# Side-chain recognition between a minibinder and a helix-turn-helix regulator

The target was a helix-turn-helix transcriptional regulator from Mammaliicoccus sciuri.

Target sequence: MNKNLYSEDELEELFKYVVKELQSCRQEAKKSQNDVGNDLGISPANLSRIERGKAKTTSFVQILKIVNYYGLDLAVVMQKAMRKYEVDRSFKKES

Starting binder: MLTEEEERQFLRLYRRVRRMVERGESAETVQRTIDDAARKGDLPIRIYLRIMAAFSPYLRRRQ

Backbone model:
Amino acid sequence: MNKNLYSEDELEELFKYVVKELQSCRQEAKKSQNDVGNDLGISPANLSRIERGKAKTTSFVQILKIVNYYGLDLAVVMQKAMRKYEVDRSFKKES
Amino acid sequence: MLTEEEERQFLRLYRRVRRMVERGESAETVQRTIDDAARKGDLPIRIYLRIMAAFSPYLRRRQ
């Protein structure tokens, strides 16, 4: 069995690291959730839900649209989030 | 939490990517394949993340 398979709880935790990266980009761009939502055709309420880490109702295409909106590389965003999650998870297991 | 359909989506993509890795396909090609499948199927983000996590060591080494 592949020891890198995450549980549902771990996937939801990982997703929070992903959306935290995106939220930071929005804040650096000085844009509101309304601004970004209007530009992408995603309701501000849905964007808020996504940024709060609600993975169950979030699709890949929604994330891809947001990543592309900021001019980012999807693979880079995902790998950065996974590295941060793995580092934090490693510290918690050790303690 | 995954539905039966989501589990089937995961297993199908997982097996496809595993075979590519076993054949020595480049990390770049594997990443492109995962992203294309996720886009075309508009996969739940949880399925995409599960695949990415499963193959992270392979994908990370080739970046």

All structures and changes in binding described here were predicted by computer, and none was measured.

## Binder helices 2 and 3 and their connecting loop

The first binder mutant combined D to F at position 35, Y to H at 48, R to E at 50 and R to L at 60. It was predicted to bind far more weakly than the starting design, and no reliable complex emerged. Binder Y48 had rested against target F60 and M78, and binder R50 against target L11. Disturbing either may have mattered, but no swap could be singled out.

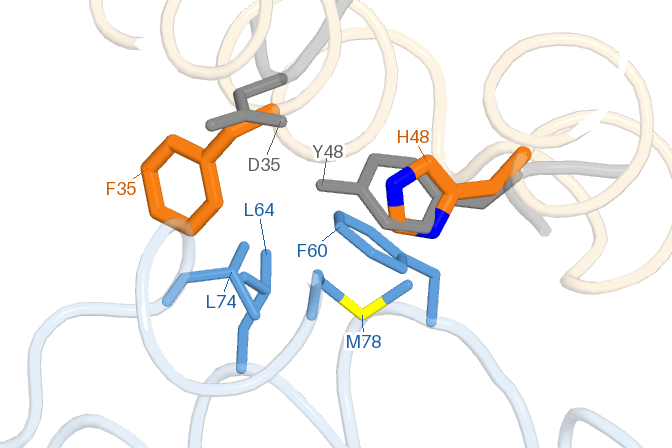
Y to H at 48 and D to F at 35 near target F60, L74 and M78, with old side chains gray, new ones orange and target residues blue. Each close-up shows one of several predicted models, with close polar atoms joined by dashes; the text goes by what most predictions agree on, which may be fewer bonds.

Swapping A to W at position 38 was expected to reduce affinity sharply. The alanine, in helix 2, had sat against target F60. The mutant could not be placed with confidence, suggesting too little room there for an indole ring.

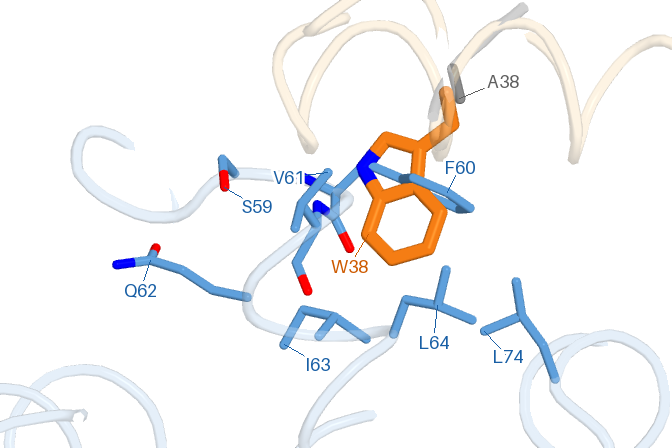
A to W at 38, overlaid on the earlier pose near target F60, V61 and L64.

With I to M at position 45, in helix 3, predicted binding was essentially unchanged. Methionine kept the backbone hydrogen bond to target T58 and the nonpolar contacts with target F15, F60 and I63, apparently enough to stand in for isoleucine. The starting design remained the running best.

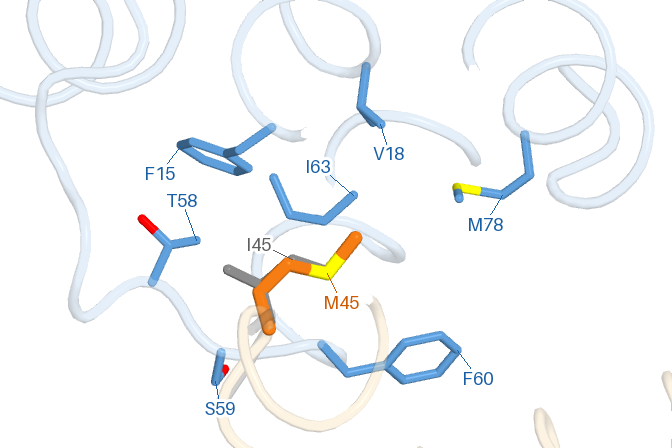
I to M at 45 among target F15, T58, F60 and I63.

A mutant carrying A to Y at position 38, D to Q at 42, A to T at 53 and L to Q at 59 was predicted to bind much worse. Its placement was uncertain. Another large ring at 38 may have crowded target F60, although binder D42 had also hydrogen-bonded to target S59 and V61, and binder A53 had touched target Y6.

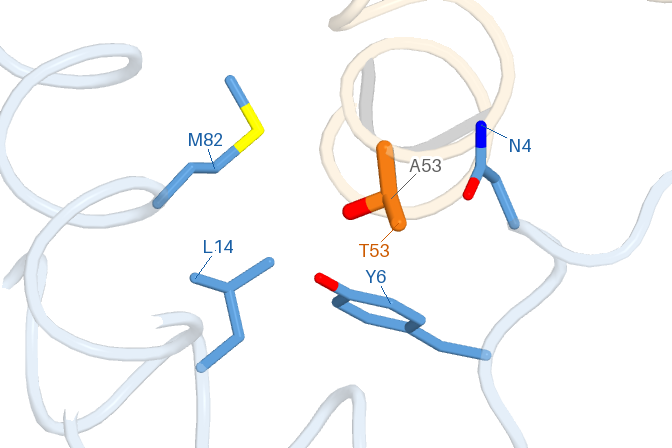
A to T at 53, overlaid on the earlier pose near target Y6, L14 and M82.

After swaps of D to Y at position 42, R to Y at 46, A to F at 53 and S to H at 56, the modelled interaction got far weaker. Binder F53 reached target L11 and Y85, and binder H56 hydrogen-bonded to target E86. However, position 42 lost its hydrogen bonds and position 46 its salt bridge to target E8, which may have outweighed those additions.

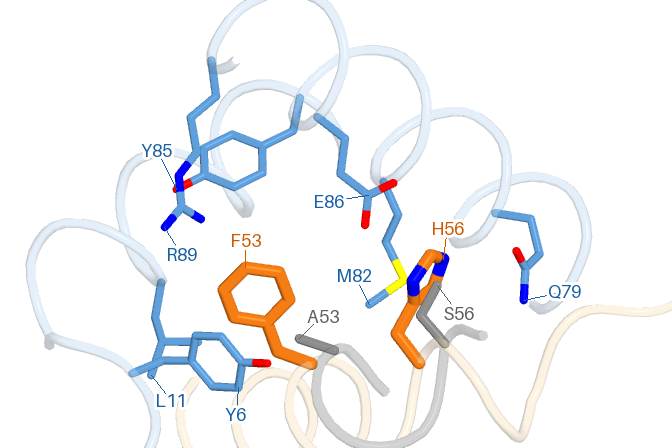
A to F at 53 and S to H at 56 beside target Y6, M82, Y85 and E86.

In the loop, P to T at position 44 was predicted to weaken binding. Proline had only grazed the target, whereas threonine lay against target T57. Nearby, binder D42 lost its hold on target S59 and V61, perhaps because removing the rigid proline altered the loop.

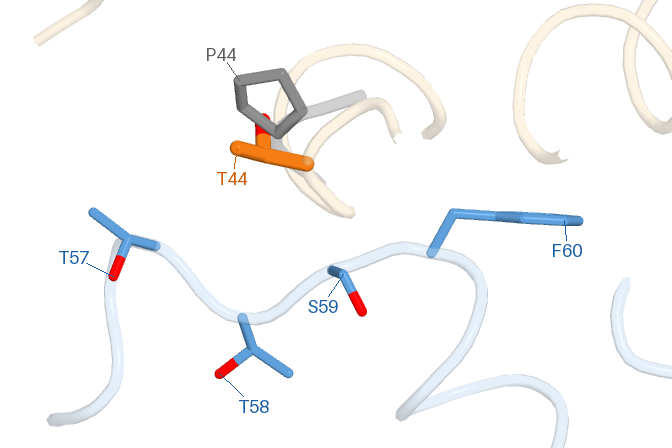
P to T at 44 alongside target T57, T58, S59 and F60.

The next mutant joined D to E at position 35, P to T at 44, I to M at 45 and L to V at 49. It was predicted to bind more tightly and became the running best. Binder E35 settled against target F60, despite the like charge of target D73 nearby. Binder V49 retained target L14 and F15 and added V18 and M78. Alone, the swap at 44 had hurt and that at 45 had been neutral, so the gain plausibly arose from 35, 49 or the combination.

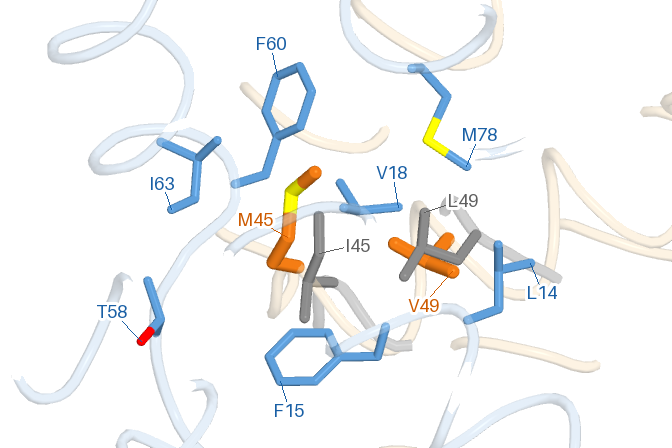
I to M at 45 and L to V at 49 against target L14, F15, V18, F60 and M78.

## Charged positions across the binder

Changing R to N at position 50 was predicted to weaken binding greatly, and left no dependable pose. In the running best, this helix 3 arginine formed salt bridges with target E8 and E12 while lying against L11. Short, neutral asparagine could probably supply neither the reach nor the charge.

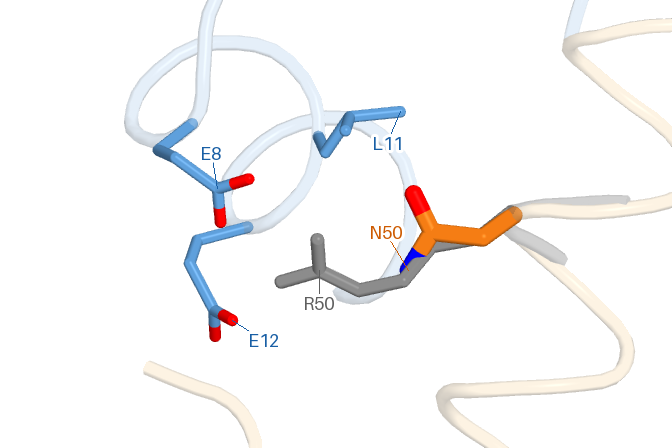
R to N at 50, overlaid on the earlier pose near target E8, L11 and E12.

Together, E to K at position 35, M to D at 52, P to A at 57 and Q to F at 63 were expected to reduce affinity severely. No convincing complex was found. Binder M52 had touched target M78, a nonpolar neighbour ill suited to a carboxylate, but the charge reversal beside target F60 or the other swaps could also have contributed.

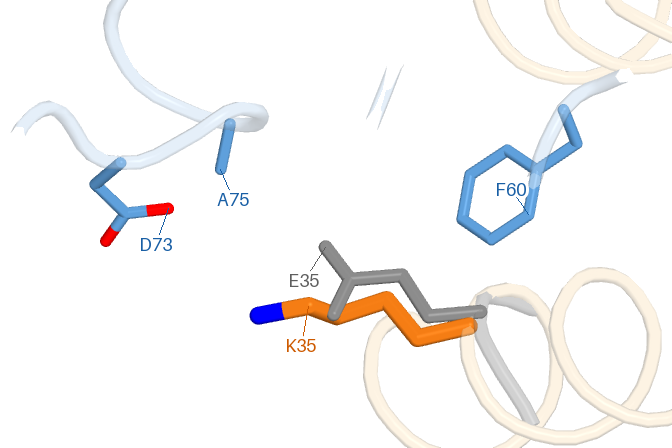
E to K at 35, overlaid on the earlier pose near target F60, D73 and A75.

The swap of E to P at position 4 left the modelled interaction about as strong and was not kept. Neither residue at this helix 1 site made lasting contact with the target. Contacts with target M1 disappeared elsewhere, apparently at little cost.

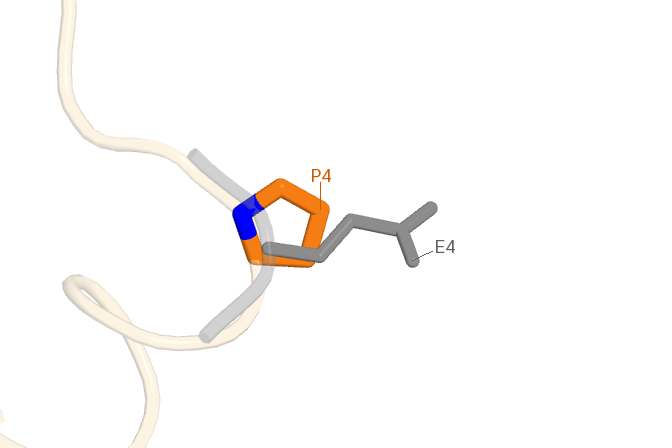
E to P at 4, with no target residue near enough to show.

## Side chains facing the target's nonpolar surface

With V to I at position 49, the binder was predicted to bind worse. Both side chains met target L14, F15, V18 and M78, so the local contacts did not explain the difference. The extra carbon may have nudged the binder, since its Y14 and P57 lost contact with target K3 and M1, respectively.

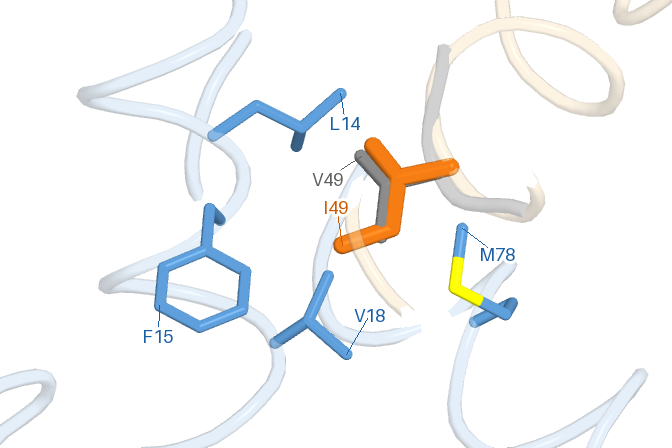
V to I at 49 among target L14, F15, V18 and M78.

In helix 2, Q to I at position 31 was expected to enhance affinity, and this mutant became the running best. Glutamine had only brushed target A75, whereas isoleucine nestled against it. A hydrocarbon side chain probably suited that methyl group better than a polar amide did.

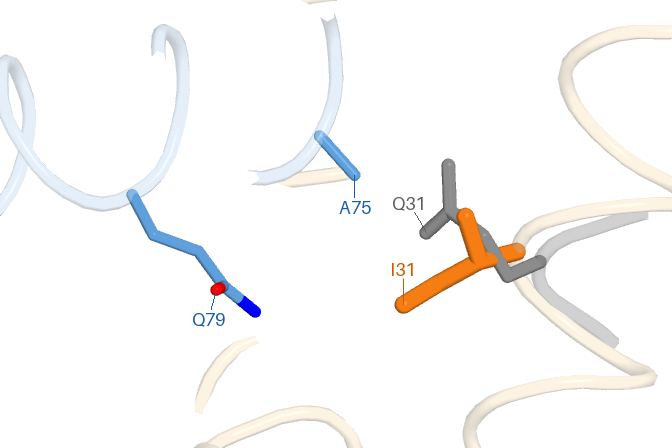
Q to I at 31 beside target A75 and Q79.

The mutant with M to L at position 45 was predicted to bind more weakly. Leucine preserved the backbone hydrogen bond to target T58 and the contacts with target F15 and I63, but lost F60. Both methionine and isoleucine had reached that ring, suggesting that shape mattered as well as hydrophobicity.

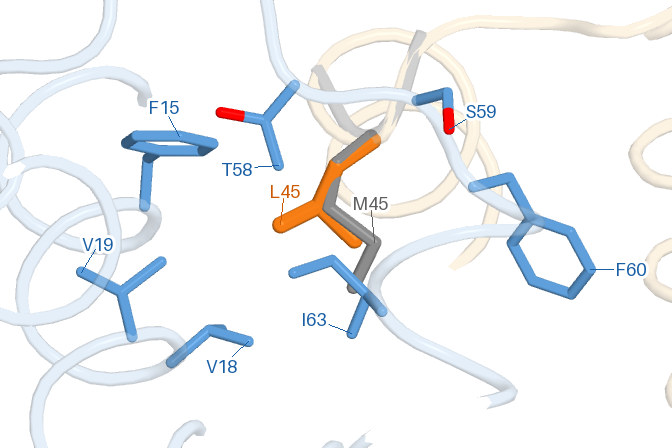
M to L at 45 among target F15, T58, F60 and I63.

Combining R to E at position 39, M to I at 45, R to K at 50 and A to K at 54 made the modelled interaction much weaker. The binding geometry was unresolved. Isoleucine had served at 45 before, so likelier causes included losing binder R39 against target F60, or binder R50 against target E8 and E12. Lysine at 50 was not tested alone.

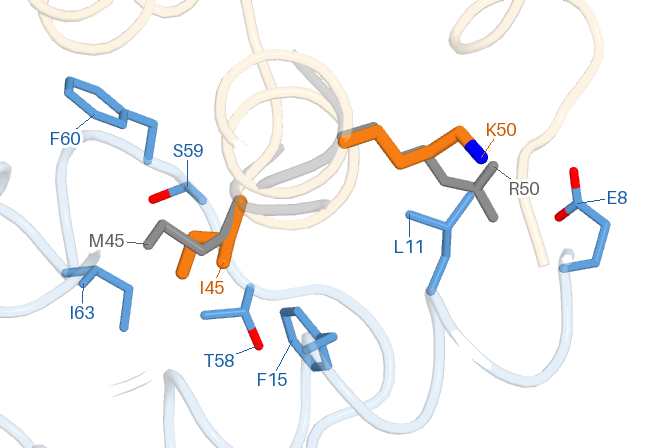
M to I at 45 and R to K at 50, overlaid on the earlier pose near target E8, F15 and F60.

## Around target E12 and the loop bearing K56

Swaps of E to M at position 35, T to S at 44, R to W at 46 and L to F at 59 were together predicted to weaken binding. Binder M35 added contacts with target L74 and A75, and binder W46 spread across target E8, L11, E12, A55 and K56. Yet the salt bridge from 46 to target E12 vanished, and binder I31 and V49 parted from target A75 and V18. The broader coverage apparently did not repay those losses.

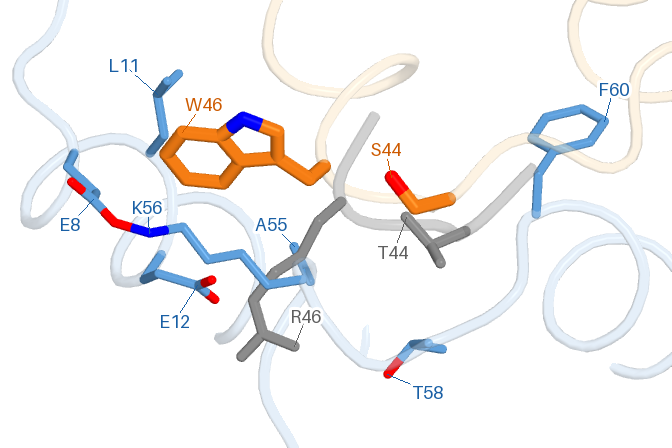
R to W at 46 and T to S at 44 near target E8, E12, A55 and K56.

Changing M to S at position 1 made no appreciable difference to predicted affinity, and the running best stood. This binder residue hydrogen-bonded to target E12 through its backbone, which serine did too.

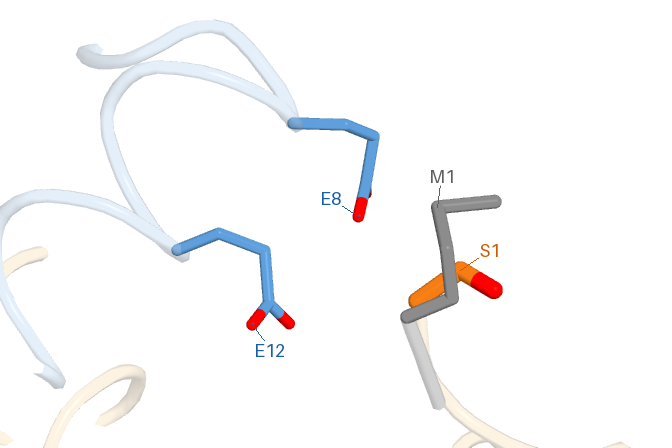
M to S at binder position 1 beside target E8 and E12.

A mutant with R to T at position 39, L to N at 43, R to D at 46 and P to F at 57 was predicted to bind far worse. The backbone hydrogen bond between binder 43 and target F60 survived. However, position 39 shifted from target F60 to V61, position 57 left target L5, and position 46 lost its salt bridge to target E12. An aspartate near that acidic patch was a plausible liability, though not isolated here.

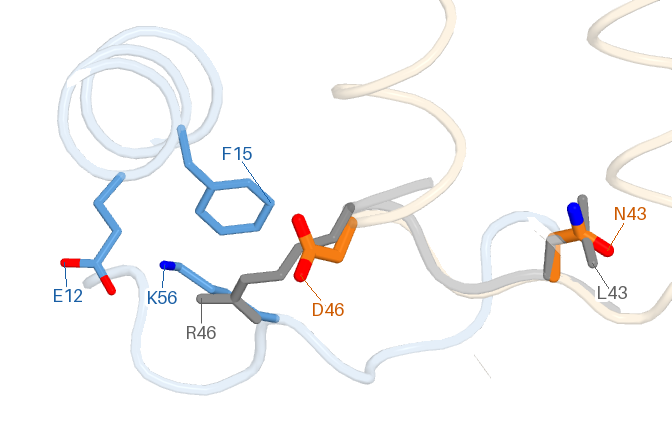
R to D at 46 and L to N at 43 near target E12, F15 and K56.

## The interface as a whole

The best design overall carried Q to I at position 31, D to E at 35, P to T at 44, I to M at 45 and L to V at 49. It was predicted to bind more tightly than the starting design, through a confidently modelled interface.

Final binder: MLTEEEERQFLRLYRRVRRMVERGESAETVIRTIEDAARKGDLTMRIYVRIMAAFSPYLRRRQ

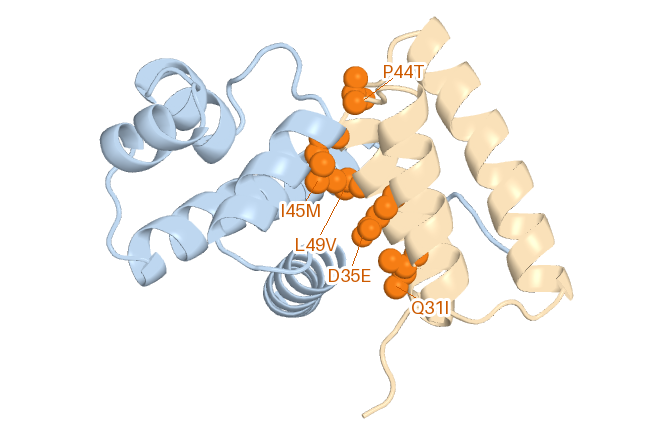
The final complex, with the target pale blue, the binder pale orange and side chains that differ from the start as orange spheres.

The predictions favored a closely fitted nonpolar core. On the binder, this meant small alanine at 38 against target F60, methionine or isoleucine at 45 reaching the same ring, valine at 49 against target L14, F15, V18 and M78, and isoleucine at 31 on target A75. Binder Y48 and M52 added to this core, though neither was varied alone. Backbone hydrogen bonds tied binder 43 and 45 to target F60 and T58.

Facing target E8 and E12, the predictions favored arginine at 50 and, on evidence from combined swaps only, at 46. They disfavored large rings at 38, leucine at 45, isoleucine at 49 and trading these salt bridges for aromatic bulk. Threonine at 44, although present in the best design, was unfavorable on its own.